User: How can a small protein grip a mostly helical surface where charged and oily side chains lie side by side? The target is a sporulation protein from Bacillaceae, possibly one domain of it.

Target sequence: MRTIDSTLNYLRESLVNHRDNDMTKQIEDKLQTNDFRNEEEFVKSLDQEEIEYLDSVVEQELNYARNAEDDVRVKQLREIYALLF

Starting minibinder, 93 residues: DYQRYFDEILDAIERAAETPELAREASQLVRSVRRKMRKAAAAGELSPEAGRELLARGIRFQIRRLRGRPEEESPEFDRYADALERMLAELEQ

A model of the two together, with the target as the first chain:
């Protein structure tokens, strides 16, 4: 049975909204070409510039999800937000 | 005042950095933690418990990165990681 990492799936969906930035495309390429088992493994692959950028994107998407009262999406995005230092 | 307490720990993190490389690492951690605390406060989600957890997560993240380095042969990196572990233990008591 395939294990579904729903946090990374919510992140992939969030990144679609930010494709006007080349850093987003860089991060999407990393997600697409690597088989990350979980969000921690993914974050360990990021350099400091990527972490700072992704932190800002996830924060925006958290605000959107909170305003939409999408509790599941808020919970999922918080999981990766908590790792972006 | 818990904000002062957190600021004291953040200042101690920067003081523990003995080299320019470690100072950059410490400054980036401190900047990130402060940014996340400001964002949590703006969202009405900051509390003493939430702030403590956030600071502990940031410290734990940096310890993990330091200990995971394949070429960590420098005593100053070890001393910095040890200082972070002591601060983490204080936060979690």
């Amino acid at each position: 049975m395939r294990t579904i990492d729903s946090t990374l799936n919510y992140l992939r969906e969030s990144l679609v909204n930010h494709r006007d930035n080349d850093m987003t495309k860089q991060i999407e390429d990393k997600l697409q070409t690597n088989d990350f088992r979980n969000e921690e493994e993914f974050v360990k692959s990021l350099d400091q510039e990527e972490i700072e950028y992704l932190d800002s994107v996830v924060e925006q998407e958290l605000n959107y999800a909170r305003n939409a009262e999408d509790d599941v999406r808020v919970k999922q995005l918080r999981e990766i937000y908590a790792l972006l230092f | 005042d818990y904000q002062r307490y957190f600021d004291e720990i953040l200042d101690a993190i920067e003081r523990a950095a003995e080299t320019p490389e470690l100072a950059r690492e410490a400054s980036q951690l401190v900047r990130s933690v402060r940014r996340k605390m400001r964002k949590a406060a703006a969202a009405g989600e900051l509390s003493p418990e939430a702030g403590r957890e956030l600071l502990a997560r940031g410290i734990r993240f940096q310890i993990r990165r330091l200990r995971g380095r394949p070429e960590e042969e420098s005593p100053e990196f070890d001393r910095y990681a040890d200082a972070l572990e002591r601060m983490l233990a204080e936060l979690e008591q």

Expert: It has to shield oily groups from water without burying charges that lack partners. Every structure and binding verdict here is a prediction from a modelled interface, not a measurement.

User: The starting binder has no reliable placement on the target, so its contacts are unknown. Would editing its Lys36 to Tyr, in helix 2, strengthen the grip?

Expert: No, the predicted grip weakens. This candidate also lacks a reliable placement, so contacts cannot say why. The start remains the working design.

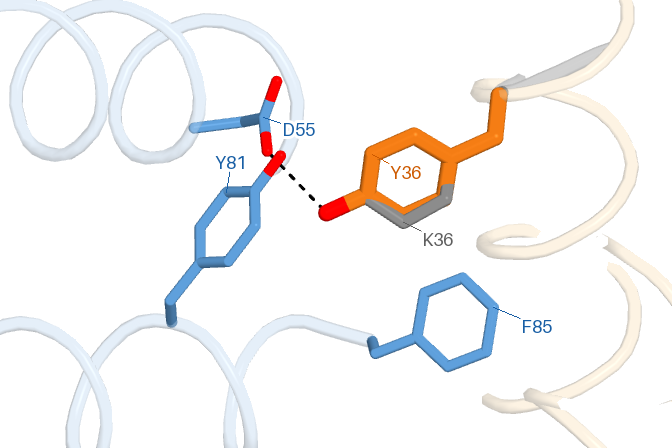
Binder Lys36 to Tyr, with the old side chain gray, the new one orange, and target Asp55, Tyr81 and Phe85 blue. Throughout, dashed lines are the polar contacts of just the one model drawn; a bond that most other predictions lack is treated as absent in the text.

User: Is a candidate with Glu45 to Arg, in a loop, and Gly58 to Ser, in helix 3, a stronger binder or a weaker one?

Expert: A weaker one, by prediction. The edits reverse a charge and add a hydroxyl, but their effects cannot be separated, and there are no dependable contacts to consult.

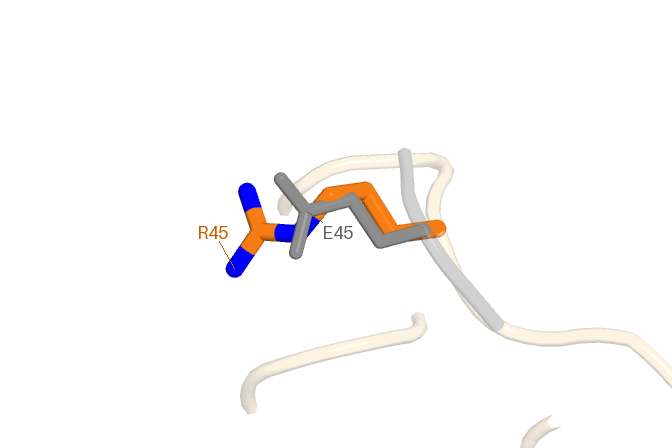
Binder Glu45 to Arg, with no target residue near enough to draw.

User: Should Leu29 to Ser, Val33 to Ile and Arg35 to Asp, all in helix 2, count as a gain in binding?

Expert: No, the candidate loses predicted binding. Its placement is still uncertain, leaving the cause open.

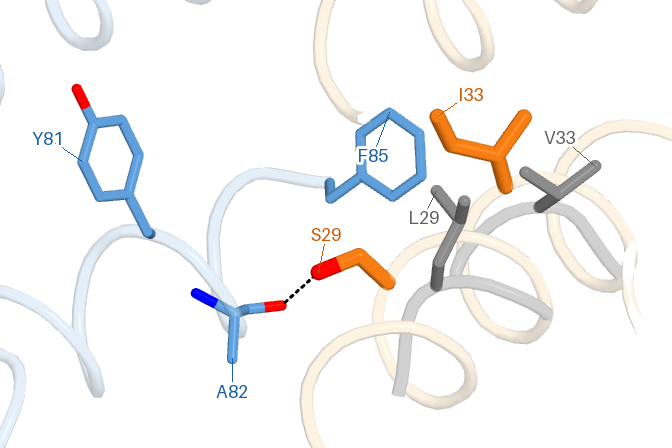
Binder Leu29 to Ser and Val33 to Ile, with target Tyr81, Ala82 and Phe85.

User: Would Gln28 to Lys in helix 2, with Arg65 to Lys in helix 3, tighten the hold?

Expert: No, the modelled hold loosens, with no trustworthy contacts to explain it.

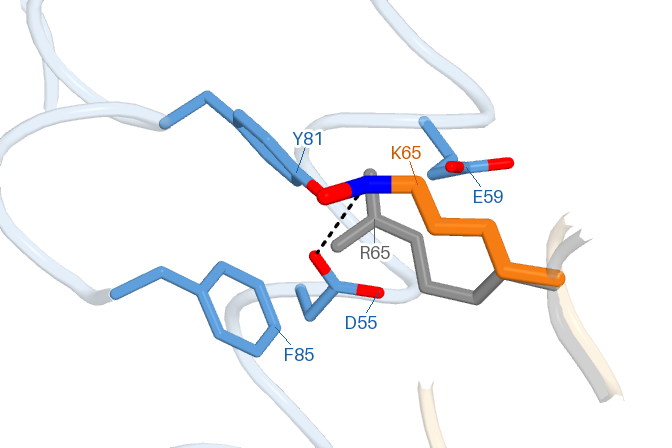
Binder Arg65 to Lys, with target Asp55, Glu59, Tyr81 and Phe85.

User: Take Lys39 to Leu in helix 2, plus Glu45 to Arg and Arg65 to Leu. Stronger or weaker?

Expert: Weaker, as computed. Two charged side chains become oily and a third reverses sign, but no clear binding arrangement emerges to account for the loss.

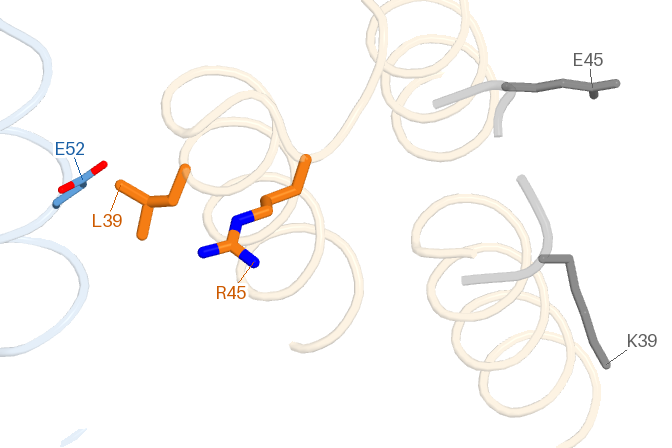
Binder Lys39 to Leu and Glu45 to Arg, with target Glu52.

User: Is Leu29 to Val, paired with Gly58 to Met, a gain-of-binding candidate?

Expert: No, it is expected to lose binding. Shortening a side chain on helix 2 and adding one on helix 3 leaves both the placement and the reason unresolved. The starting sequence is still the working design.

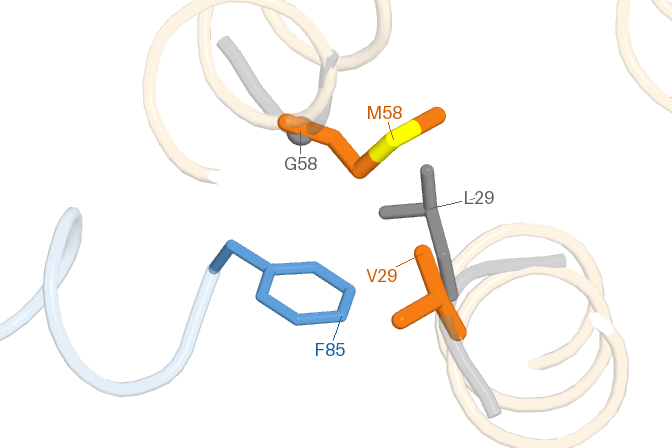
Binder Leu29 to Val and Gly58 to Met, with target Phe85.

User: Would Lys39 to Phe alone strengthen how the binder grips the target?

Expert: Yes, and the predicted gain is large. The binder now takes a definite position, with its Phe39 against target Glu59, Leu62, Asn63, Arg66 and Tyr81. A flat, uncharged ring probably suits the leucine, the tyrosine and the carbon stems of their polar neighbours, whereas lysine would bring a positive charge close to target Arg66. The earlier leucine at 39 comes with other edits, so it cannot show whether a ring is essential. This candidate becomes the working design.

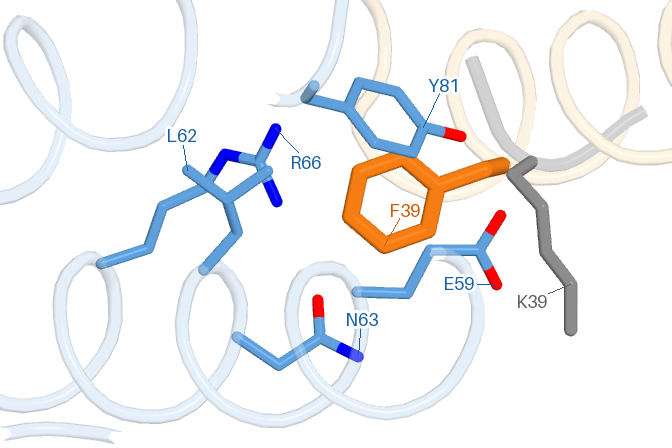
Binder Lys39 to Phe, with target Glu59, Leu62, Asn63, Arg66 and Tyr81.

User: Binder Gln28 now rests against target Gln48, and Phe39 occupies that patch around target Leu62 and Tyr81. Do Gln28 to Ser and Phe39 to Glu make a stronger binder or a weaker one?

Expert: A far weaker one, in the prediction, and the binder's position becomes uncertain again. The glutamate is the likelier cause, since it replaces the ring with a negative charge beside target Glu59 and the oily Leu62. This pair alone cannot rule out the serine, however. The working design keeps Phe39.

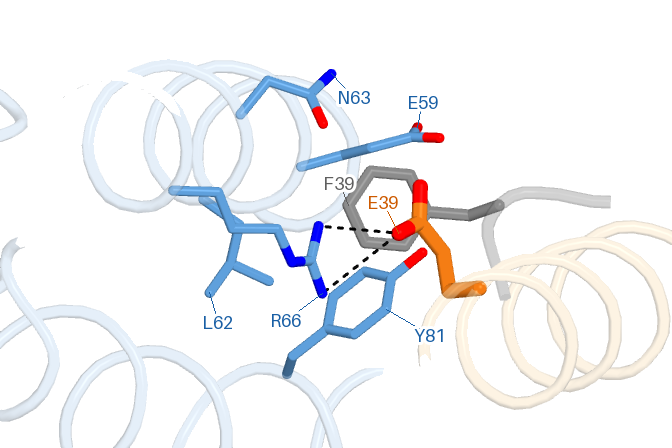
Binder Phe39 to Glu, with target Glu59, Leu62, Asn63, Arg66 and Tyr81.

User: Suppose Gln28 to Ser comes instead with Phe61 to Met. Binder Phe61, in helix 3, lies against target Leu83 and Phe85. Should that count as a gain?

Expert: Yes, it gains predicted binding, and both edits enter the working design. Ser28 still touches target Gln48, while Met61 keeps target Leu83 and Phe85 and also reaches Glu40. Elsewhere, binder Leu29 meets target Phe85 and binder Arg65 forms a hydrogen bond to the backbone of target Val43, although binder Arg35 loses its salt bridge to target Asp55. A flexible methionine and a smaller serine may let the helices settle more snugly, but neither edit can take the credit alone. The result does make the glutamate look more responsible for the previous loss.

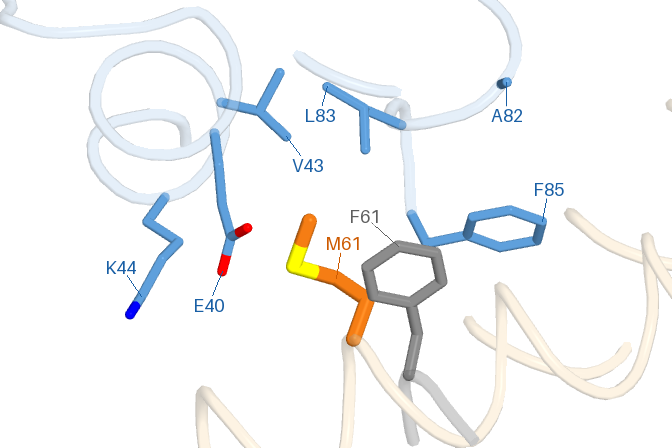
Binder Phe61 to Met, with target Glu40, Val43, Lys44, Ala82, Leu83 and Phe85.

User: Binder Ala43, in helix 2, just grazes target Arg66. In helix 3, Leu54 leans on target Phe85, and Arg65 hydrogen-bonds to the backbone of target Val43 and Phe85. Would Ala43 to Leu, Leu54 to Val and Arg65 to Phe improve the grip?

Expert: No, the modelled grip weakens greatly, and the working design stays as it is. Leu43 makes fuller contact with target Arg66, Val54 only brushes target Phe85, and Phe65 sits against target Leu46 and Ile51. A phenylalanine side chain cannot donate hydrogen bonds, so its new oily contacts may fail to repay the lost backbone bonds. With three edits at once, that remains an inference.

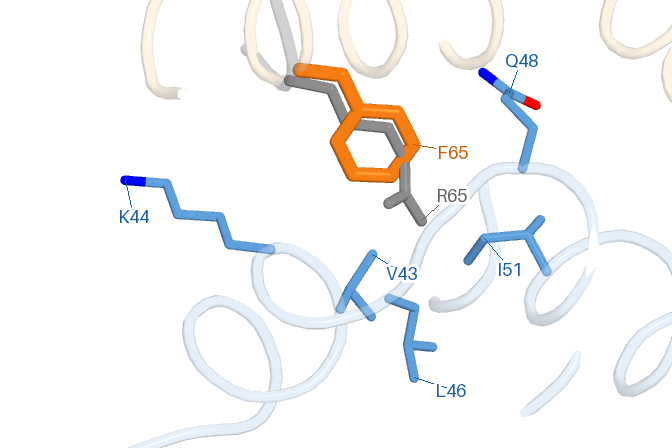
Binder Arg65 to Phe, with target Val43, Lys44, Leu46, Gln48 and Ile51.

User: Consider Leu29 to Phe with Lys36 to Tyr. Leu29 touches target Phe85. Lys36 makes a salt bridge with target Asp55, hydrogen-bonds to the backbone of target Tyr81, and lies along Tyr81 and Phe85. Is the candidate stronger or weaker than the working design?

Expert: Much weaker, by prediction, with no dependable placement. Lysine seems well matched here because its carbon chain can cover aromatic rings while its charged tip meets an acid and a backbone oxygen. Tyrosine cannot make that salt bridge. The extra ring at binder position 29 might also crowd target Phe85. Neither edit is kept.

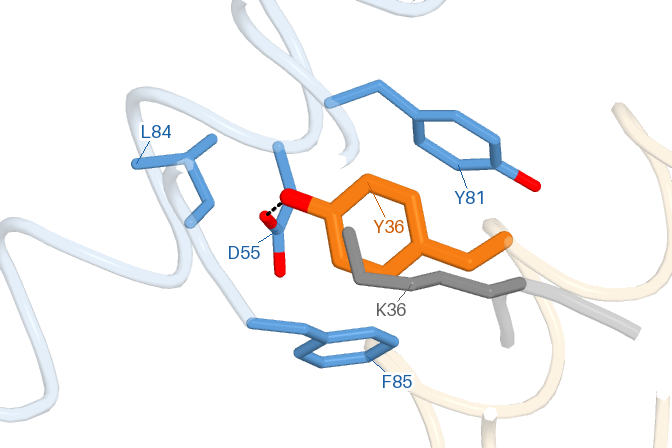
Binder Lys36 to Tyr, with target Asp55, Tyr81, Leu84 and Phe85.

User: What about Arg65 to Phe by itself, replacing the side chain that bonds to the target backbone at Val43 and Phe85? Is that a gain-of-binding edit?

Expert: No, the computed loss is large, and the binder no longer has a well-defined position. This isolates the edit, which is enough on its own to do serious damage. The likely reason is that arginine's broad tip donates hydrogen bonds to parts of the target far apart in sequence, helping to anchor helix 3. Arg65 stays.

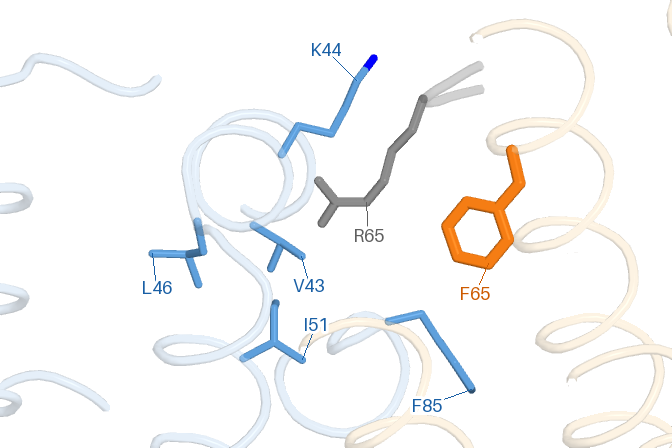
Binder Arg65 to Phe, with target Val43, Lys44, Leu46, Ile51 and Phe85.

User: Binder Arg31, in helix 2, forms a salt bridge with target Glu52. Lys36 pairs with target Asp55 beside Tyr81 and Phe85, and Ala43 skims target Arg66. Would Arg31 to His, Lys36 to Arg and Ala43 to Asp tighten the hold?

Expert: No, the predicted hold is far looser, and the new contacts cannot be trusted. Histidine is shorter than arginine and mostly neutral, so it probably gives up the bridge to target Glu52. Arginine at 36 keeps the charge, but its wider tip may not fit where lysine's does. Aspartate at 43 could in principle pair with target Arg66, yet nothing shows that it does. The blame cannot be divided, and all three edits are dropped.

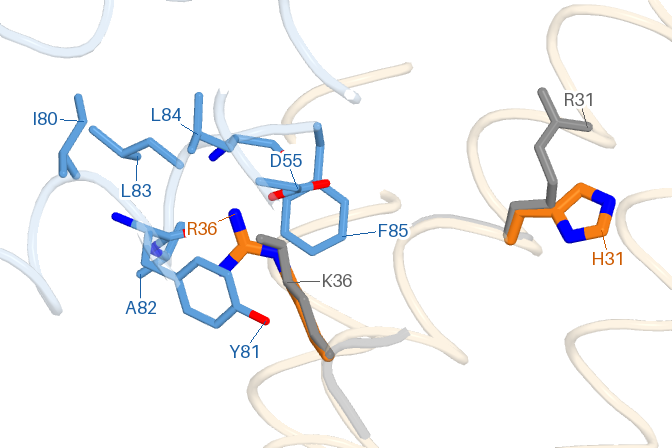
Binder Lys36 to Arg and Arg31 to His, with target Asp55, Tyr81, Phe85 and their neighbours.

User: Leu54 to Phe changes a residue that rests on target Phe85, and Arg65 to Glu changes the partner of the target backbone at Val43 and Phe85. Which describes the pair better, stronger or weaker?

Expert: Weaker, by a wide computed margin, and its placement is unresolved. A negatively charged glutamate has no hydrogen to offer backbone oxygens, which fits the idea that position 65 needs a donor. The effect of the larger ring at 54 cannot be read separately. The working design is unchanged.

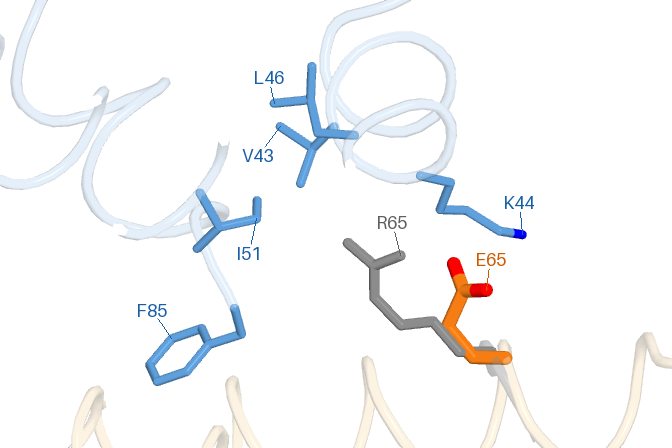
Binder Arg65 to Glu, with target Val43, Lys44, Leu46, Ile51 and Phe85.

User: Binder Ser28 touches target Gln48, Phe39 covers target Glu59, Leu62, Asn63 and Tyr81, and Gly58 lies just within reach of target Phe85. Should Ser28 to Arg, Phe39 to Asn and Gly58 to Ser be considered a gain?

Expert: No, predicted binding falls sharply, and no reliable arrangement remains. Asparagine is small and polar, so it probably cannot cover target Leu62 and Tyr81 as the ring does. That agrees with the glutamate candidate, although the larger side chains at 28 and 58 could contribute too. None of these edits carries forward.

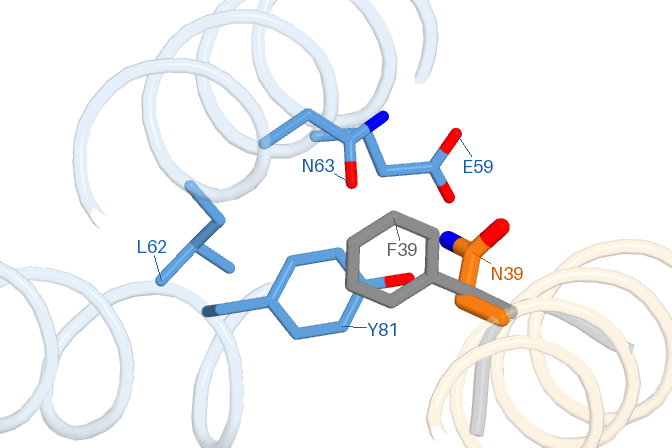
Binder Phe39 to Asn, with target Glu59, Leu62, Asn63 and Tyr81.

User: From its loop, binder Glu45 makes salt bridges with target Arg66 and Arg78, while Arg65 still holds the target backbone at Val43 and Phe85. Would Glu45 to Trp with Arg65 to Met strengthen the grip?

Expert: No, the grip is expected to be much weaker, and the binder's location is again in doubt. Tryptophan offers the target's arginines no opposite charge. Methionine has much of arginine's length but none of its side-chain hydrogen-bond donors. Either loss could matter, and the working design keeps both charged residues.

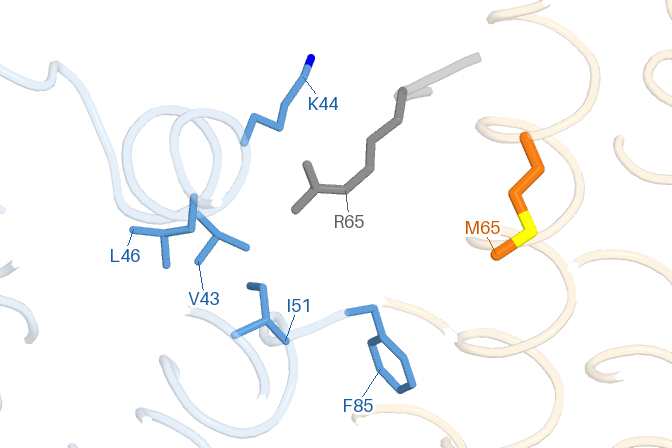
Binder Arg65 to Met, with target Val43, Lys44, Leu46, Ile51 and Phe85.

User: Take Ala43 to Leu and Leu54 to Val again, now with Gln62 to Arg in helix 3. Ala43 grazes target Arg66, Leu54 rests on target Phe85, and Gln62 has no consistent contact with the target. Stronger or weaker?

Expert: Stronger, by prediction, so this becomes the working design. Leu43 lies against target Arg66, probably along its carbon stem, while Val54 and Arg62 only brush target Phe85. Binder Ser28 gains a hydrogen bond to target Glu52, and Arg65 adds one to the backbone of target Leu46, though binder Leu29 loses touch with target Phe85. These distant changes suggest a small shift of the whole interface, and no single edit can be credited. The same edits at 43 and 54 appear in the earlier candidate with Arg65 to Phe, so a losing combination can contain edits that work in other company.

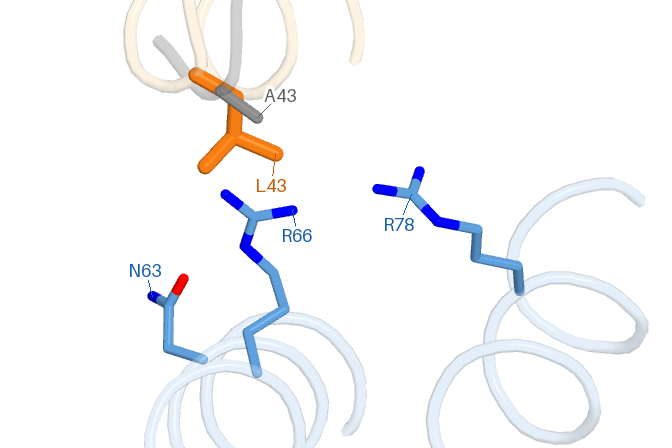
Binder Ala43 to Leu, with target Asn63, Arg66 and Arg78.

User: Which design comes out best overall?

Expert: This working design, which is predicted to bind far better than the start and has a well-defined modelled interface. It carries Gln28 to Ser, Lys39 to Phe, Ala43 to Leu, Leu54 to Val, Phe61 to Met and Gln62 to Arg.

Final sequence: DYQRYFDEILDAIERAAETPELAREASSLVRSVRRKMRFAAALGELSPEAGREVLARGIRMRIRRLRGRPEEESPEFDRYADALERMLAELEQ

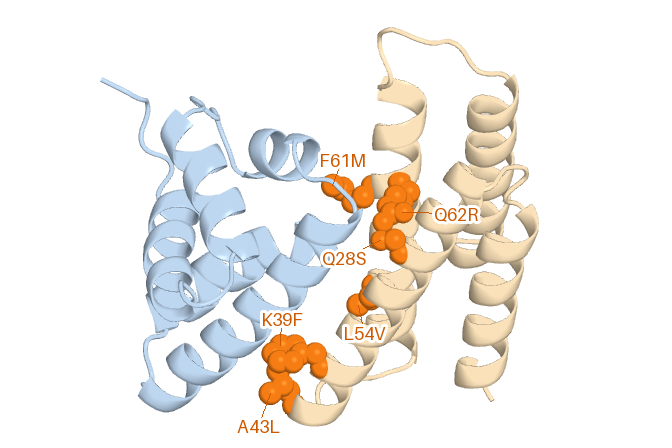
The whole final complex, with the target pale blue, the binder pale orange, and side chains that differ from the start as orange spheres.

User: So what does this target want from a binder?

Expert: The predictions favor oily contacts framed by well-placed polar groups on helices 2 and 3. The clearest gain comes from a hydrophobic ring at binder position 39, against target Leu62 and Tyr81, and leucine at 43 extends that surface to target Arg66. Binder Ser32, Val33, Lys36, Arg57 and Met61 gather around target Phe85, with the flexible methionine also covering target Leu83.

Among polar groups, the predictions favor arginine at 65, donating hydrogen bonds to the target backbone at Val43, Leu46 and Phe85. Binder Arg31, Lys36 and Arg35 pair with target Glu52, Asp55 and Glu59 respectively. The small Ser28 also bonds to target Glu52, and the acidic binder Glu45 meets target Arg66 and Arg78.

The firmest predicted warning is against swapping Arg65 for phenylalanine, and every other candidate that replaces this arginine loses too. Combined edits also argue, less directly, against a polar or acidic residue at 39, a bulkier one at 36, and giving up the matched charges at 31 and 45.